The target is the cellulose signaling related protein ooc1, from sordariomyceta.

Target sequence: MTFQHILVSLAALLAFSPTTQGYTTPCIYQEYKCGYALVTDNVYNNTELTDAVNKTTIIPPLSPIQLLQVLYRCEDVNGTLAGNSFCIAGCISMNGTEDDQCAL

Starting minibinder: GEEEEEEKEMLRLIRRLKEIVEEHRDSLSEEERRKMDEMFDKLFEDPSEIFRRYFSVENFEQILDYVKNDPEKQRRLINILLENYDEILQ

Structure prediction before any mutation:
């Protein structure tokens, strides 16, 4: 089995692979992504989102549910997050084709 | 007036979330089902408090739309709600 066959089937294998579903998939370095998309696409948890927001003084204290509406930046190739801004009007997901952003 | 229309929208969105949870009910433990039932009782009793504390109506709808028609994403959202059950009930 060549590496290419695994990559071509990526979406299908990730959809039902226990290994992929049970582990965090790192975000892409330098991308901006909504908290709810990080949870549901990449399997980040509350601790990882909380740690990302606590790195900065720009975002006020938030409840765990509000972390879903934070816009995060992916800070390194290992998928480390940093909170960028809390989106009062909501965080808009662009489905991975471009950076997410806060609604105005 | 405008406050009644916003509350109707809050209730509609809470019903959408409940429908999602009901589709996953068979995969929830008995304790998880109980927590969800209590959570929805609270949400329907005082919808404006949850939206005042956490989200605009638009934010809530954005999250529901994001997980629409994707059972794996829906389950991950349900897991977040269960992790924060105690806070939501306060």
């Amino acid at each position: 089995m060549t590496f290419q066959h695994i990559l071509v089937s990526l979406a299908a294998l990730l959809a039902f692979s226990p290994t992929t579903q049970g582990y965090t998939t790192p975000c892409i370095y330098q991308e901006y992504k909504c908290g709810y998309a990080l949870v549901t696409d990449n399997v980040y948890n509350n601790t990882e989102l909380t740690d990302a927001v606590n790195k900065t003084t720009i975002i006020p204290p938030l409840s765990p549910i509000q972390l879903l509406q934070v816009l995060y930046r992916c800070e390194d190739v290992n998928g480390t997050l940093a909170g960028n801004s809390f989106c009062i009007a909501g965080c808009i997901s662009m489905n991975g084709t471009e950076d997410d952003q806060c609604a105005l | 007036g405008e406050e009644e229309e916003e509350e109707k929208e809050m209730l509609r969105l809470i019903r959408r979330l409940k429908e999602i949870v009901e589709e996953h009910r068979d995969s929830l433990s008995e304790e998880e089902r109980r927590k969800m039932d209590e959570m929805f009782d609270k949400l329907f009793e005082d919808p404006s408090e949850i939206f005042r504390r956490y989200f605009s109506v638009e934010n809530f709808e954005q999250i529901l739309d994001y997980v629409k028609n994707d059972p794996e994403k829906q389950r991950r959202l349900i897991n977040i709600l269960l992790e924060n059950y105690d806070e939501i009930l306060q």

All structures and outcomes here are computed predictions, not laboratory measurements.

Step 1. If the binder takes R76D and E83L, does predicted binding go down?

Result: Yes, it drops sharply. In the binder's helix 5, R76 hydrogen-bonds to the backbone of target T40 and touches V43, while E83 hydrogen-bonds to target N46. Leucine cannot make that bond, and aspartate may repel target D41, but the variant cannot be placed reliably, so both explanations are inferences.

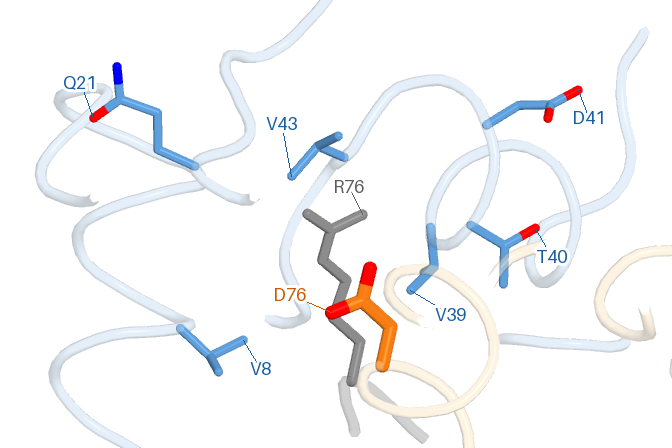
R76D, old side chain gray and new orange, with target V39, T40, D41 and V43 in blue. In every panel, a dashed line is a polar contact in that particular model; the discussion ignores those that don't recur across predictions.

Step 2. Do Y54W and Y66K leave the target bound more firmly than the running best does?

Result: No, less firmly, by prediction. Binder Y54 rests on target S63 and I65. Binder Y66 lies against target Y36, A37 and S93 and hydrogen-bonds to D41. Lysine probably replaces that ring poorly, though the new arrangement is uncertain and neither mutation is isolated.

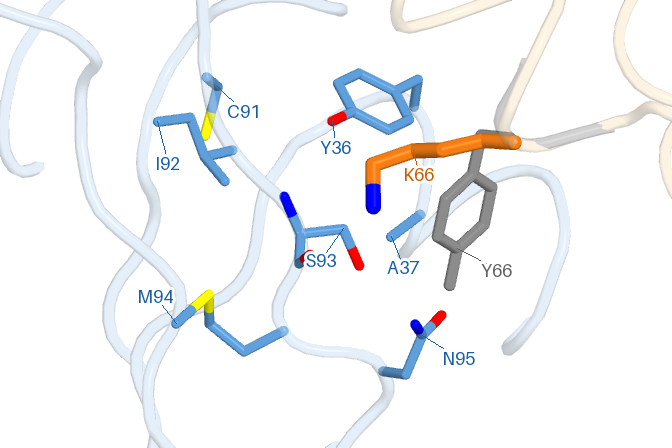
Y66K overlaid on the earlier pose, near target Y36, A37 and S93.

Step 3. True or false: would E49N outperform the running best?

Result: True, it is predicted to, and E49N is carried forward. This binder loop position makes no lasting target contact before or after. Elsewhere, binder I50, Y54 and I80 gain contacts with target I65, Q66 and N45, respectively, suggesting an indirect effect.

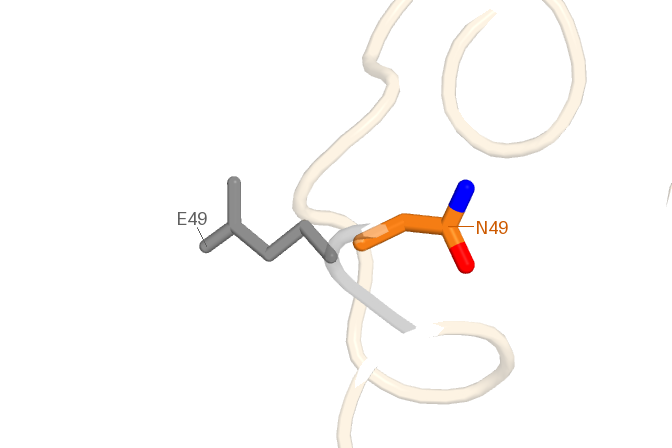
E49N, with the old binder overlaid on the new pose and no target residue close enough to draw.

Step 4. What is the expected outcome of Y66F relative to the running best?

Result: Likely impaired. The ring still meets target Y36, A37, D41 and S93, but without its hydroxyl the hydrogen bond to D41 disappears. Contacts with target N45 and N46 also go. The hydroxyl therefore seems to matter beyond the ring's packing.

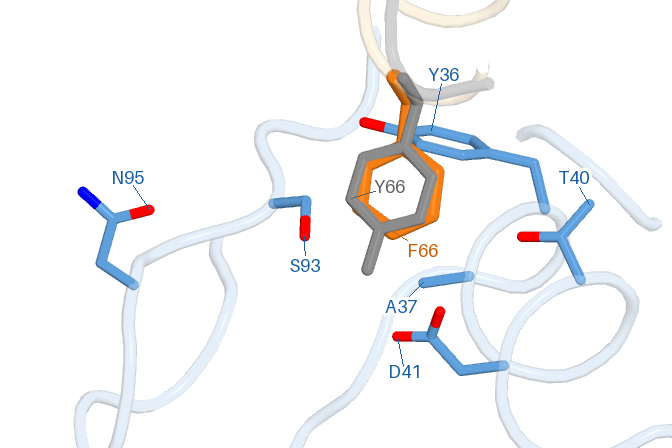
Y66F with target Y36, A37, D41 and S93.

Step 5. Which binds more strongly, the variant with I63V and E87Y or the running best?

Result: The running best, by prediction. Binder I63 spans target Y36 and L68, whereas the shorter valine reaches only Y36. Binder Y87 touches target S63 and P64 but lacks the glutamate's hydrogen bond to S63. Either loss could be responsible.

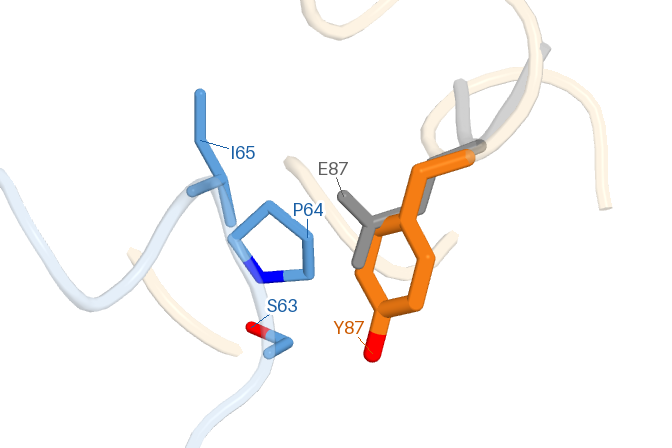
E87Y with target S63, P64 and I65.

Step 6. If Y54F is introduced, does computed binding go down?

Result: Yes, it drops. The binder's ring trades target S63 and Q66 for I65, and binder I50 loses its hold on I65, among other gains and losses. Tyrosine's hydroxyl plausibly suits the polar rim of this patch better.

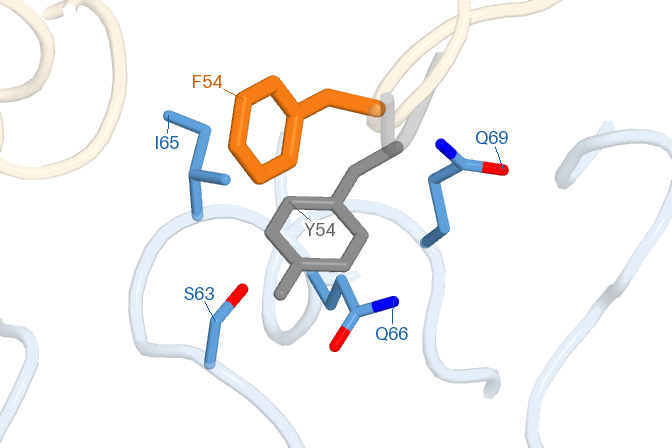
Y54F with target S63, I65, Q66 and Q69.

Step 7. Does N59Q hold the target more firmly than the running best does?

Result: Yes, more firmly in the prediction, so N59Q joins E49N. In the binder's helix 4, N59 touches target Q69 and G90. The longer glutamine keeps the Q69 contact, adds a backbone hydrogen bond with it, and bonds to the backbones of target C87 and I88. Whether these bonds cause the gain is not established.

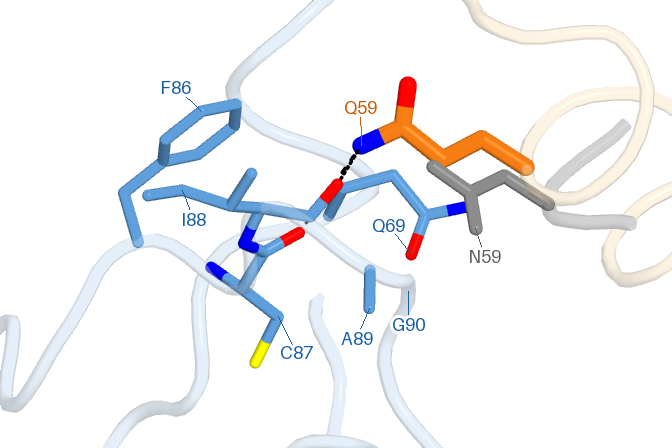
N59Q with target Q69, C87, I88 and G90.

Step 8. True or false: would V67N with R76Y outperform the running best?

Result: False, it is predicted to underperform badly. Binder V67 and R76 both press on target T40, and R76 bonds to its backbone. Neither replacement keeps a stable contact, and the binder shifts position. Losing the grip around T40 is a likely cause.

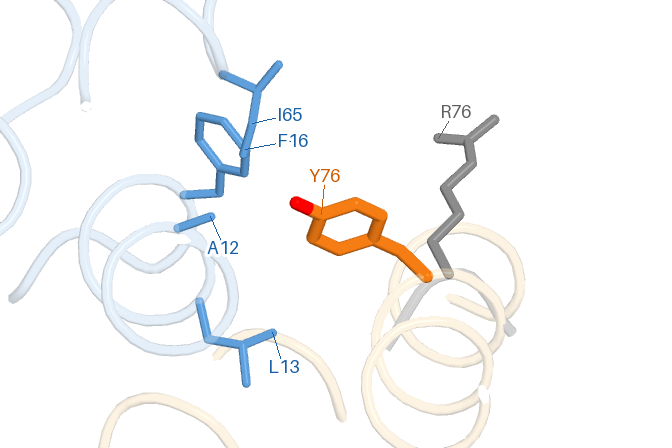
R76Y, with the old binder overlaid on the new pose, and target A12, L13, F16 and I65.

Step 9. What outcome is expected from Y54F with Y66K, relative to the running best?

Result: Likely much impaired. The binder loses one tyrosine that meets target S63 and Q66 and another that covers target Y36 and bonds to D41. No dependable pose emerges. Y54F was already unfavorable alone, and lysine may add to the damage.

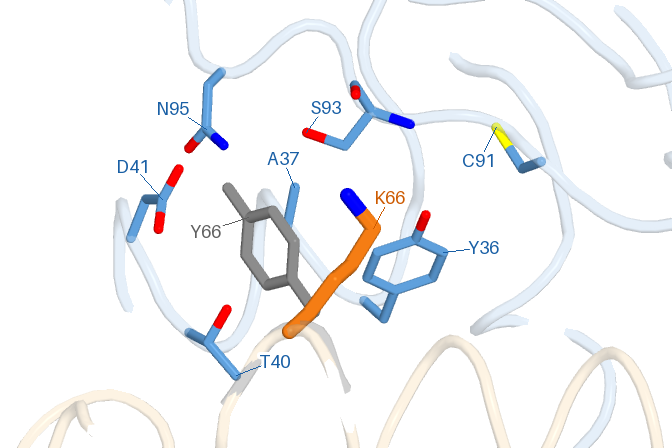
Y66K overlaid on the earlier pose, near target Y36, A37, D41 and S93.

Step 10. Ranking Q62S with Y66L against the running best, which binds more strongly?

Result: The running best, by a wide predicted margin. Binder Q62 only grazes target Q69 and the A89 to C91 loop, while binder Y66 is closely engaged. Leucine offers neither ring nor hydroxyl, making it the likelier culprit, but the mutations come together and the variant's placement is unreliable.

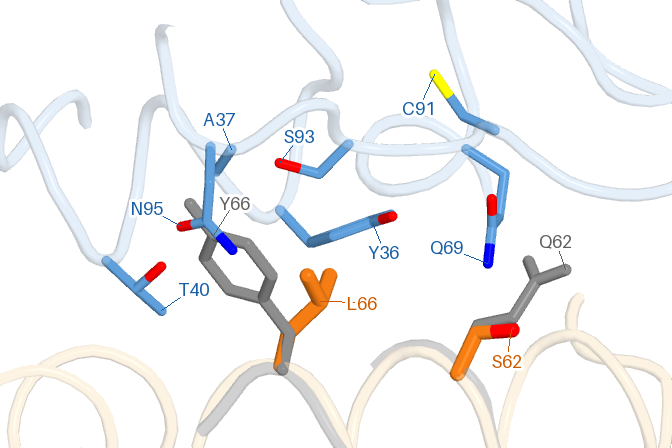
Y66L and Q62S overlaid on the earlier pose, near target Y36, Q69, C91 and S93.

Step 11. If Q59V is introduced, does predicted binding go down?

Result: No, it holds about steady, and the running best keeps Q59. Valine still leans on target Q69 but makes none of the glutamine's hydrogen bonds. Those bonds thus appear dispensable, and the contacts do not explain glutamine's advantage over asparagine.

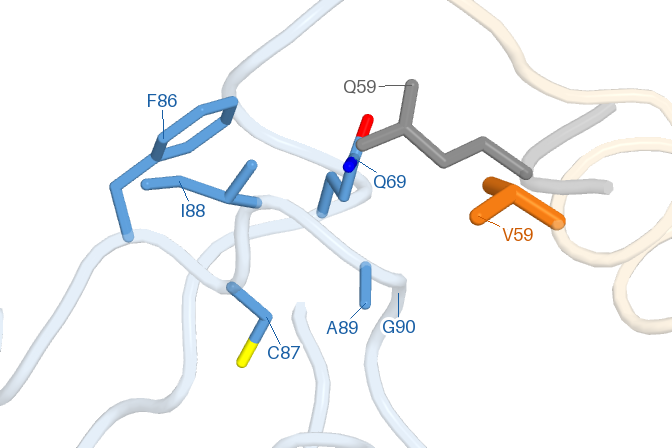
Q59V with target Q69, C87 and I88.

Step 12. Do I50F and Q59R leave the target bound more firmly than the running best does?

Result: No, far less firmly, as modelled. Binder F50 loses the isoleucine's contact with target I65. Binder R59 leaves target Q69 for A89 and G90, bonding to the A89 backbone. The bulkier side chains may fit poorly, though their effects cannot be separated.

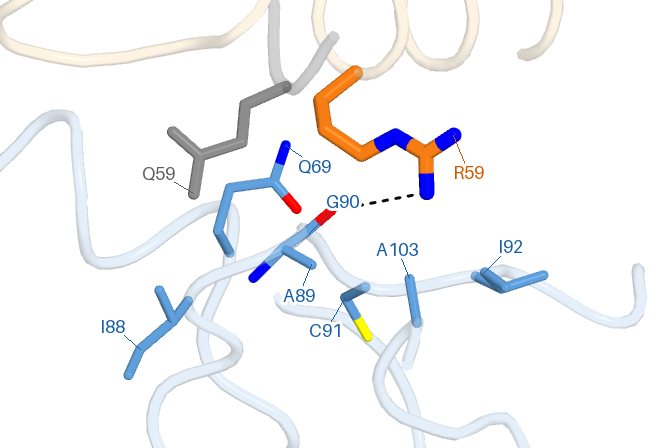
Q59R with target Q69, I88, A89 and G90.

Step 13. True or false: would I63M with E83K outperform the running best?

Result: False, it is predicted to fall far short. Binder M63 touches target Y36 and L68 as isoleucine does, but binder K83 loses the glutamate's packing and backbone hydrogen bond at target N46. This points toward the charge reversal without clearing methionine.

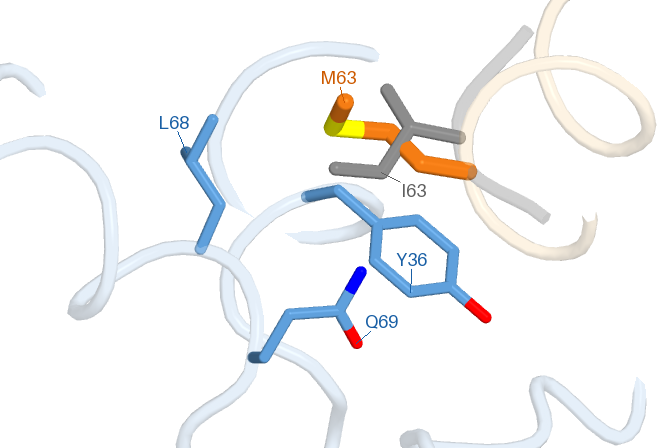
I63M with target Y36, L68 and Q69.

Step 14. What is the expected outcome of E83H relative to the running best?

Result: Likely severely impaired. Histidine gives up the glutamate's hold on target N46, and binder I50 and I80 lose target I65 and N45, respectively. This single mutation shows that position 83 matters, probably because a carboxylate on a flexible arm readily accepts a backbone hydrogen bond.

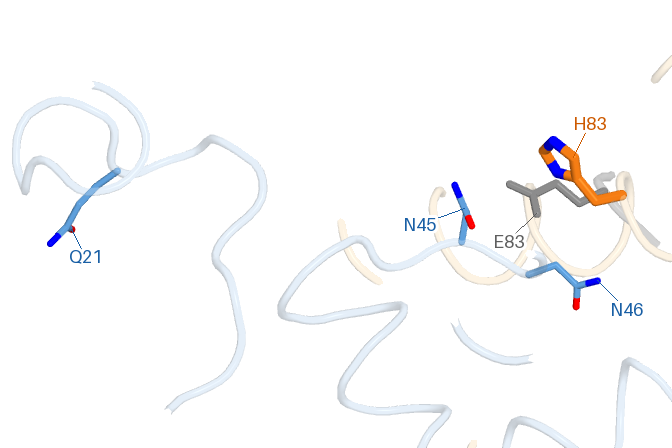
E83H with target Q21, N45 and N46.

Step 15. Which binds more strongly, the variant with E45K and R76N or the running best?

Result: The variant is predicted to be stronger, and both mutations are kept. Binder N76 gives up target V43 but retains the arginine's packing and backbone hydrogen bond at T40. Binder position 45, in helix 2, has no persistent target contact either way. Binder Y54 gains target I65, and binder Q59 gains target G90. These adjustments may help, but neither mutation can be credited alone.

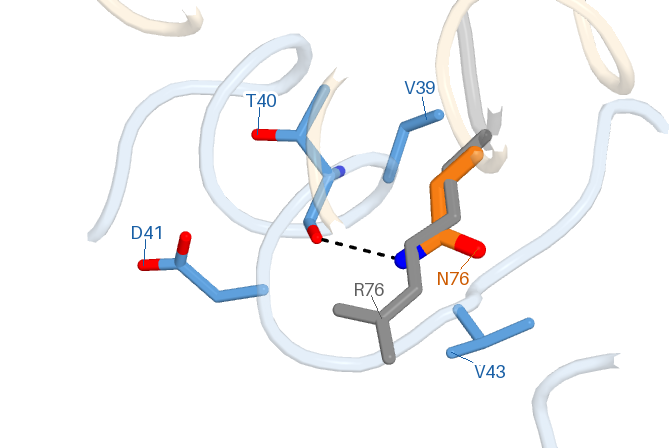
R76N with target V39, T40, D41 and V43.

Step 16. If Y54P and I63R are introduced, does predicted binding go down?

Result: Yes, steeply. Binder P54 swaps target S63, I65 and Q66 for Q69 and F86, and binder I50 and F55 also lose I65. Binder R63 keeps target Y36 but loses L68. Proline may distort helix 3, while arginine brings charge to a hydrophobic patch.

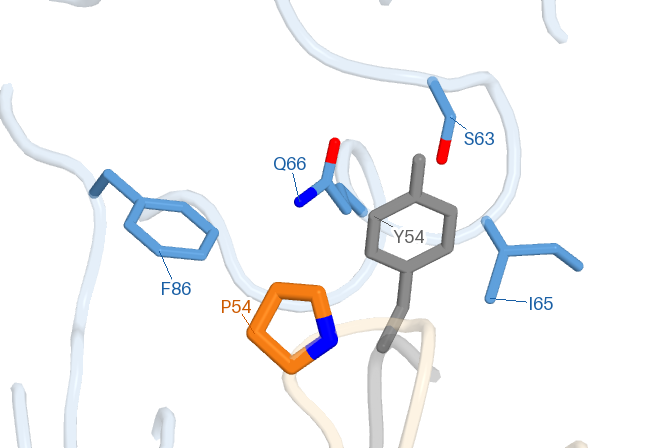
Y54P with target S63, I65, Q66 and F86.

The overall best comes from step 15. It carries E45K, E49N, N59Q and R76N, has a confidently modelled interface, and is predicted to bind far better than the start.

Final sequence: GEEEEEEKEMLRLIRRLKEIVEEHRDSLSEEERRKMDEMFDKLFKDPSNIFRRYFSVEQFEQILDYVKNDPEKQRNLINILLENYDEILQ

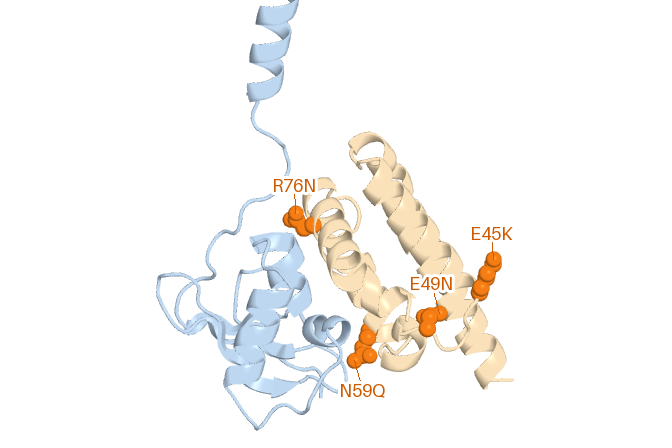
The final complex, target pale blue and binder pale orange, with side chains that differ from the start as orange spheres.

Against this target, the predictions favor hydrophobic packing edged by hydrogen bonds. On the binder's helix 4, they favor tyrosine at 66 to cover target Y36 and bond to D41, isoleucine at 63 to reach target L68, and glutamine or valine at 59 against target Q69. Binder I50, F51, Y54 and F55 gather around target I65, with tyrosine preferred at 54.

On helix 5, they favor glutamate at 83 for the backbone of target N46, and a hydrogen-bond donor such as asparagine or arginine at 76 for the backbone of target T40. Binder K73 forms a salt bridge with target D41, though its importance is untested.

The predictions argue against removing the hydroxyl from binder Y54 or Y66 and against replacing E83. On the weaker evidence of paired mutations, they also disfavor proline at 54, arginine at 59 or 63, nonaromatic residues at 66, and aspartate or tyrosine at 76.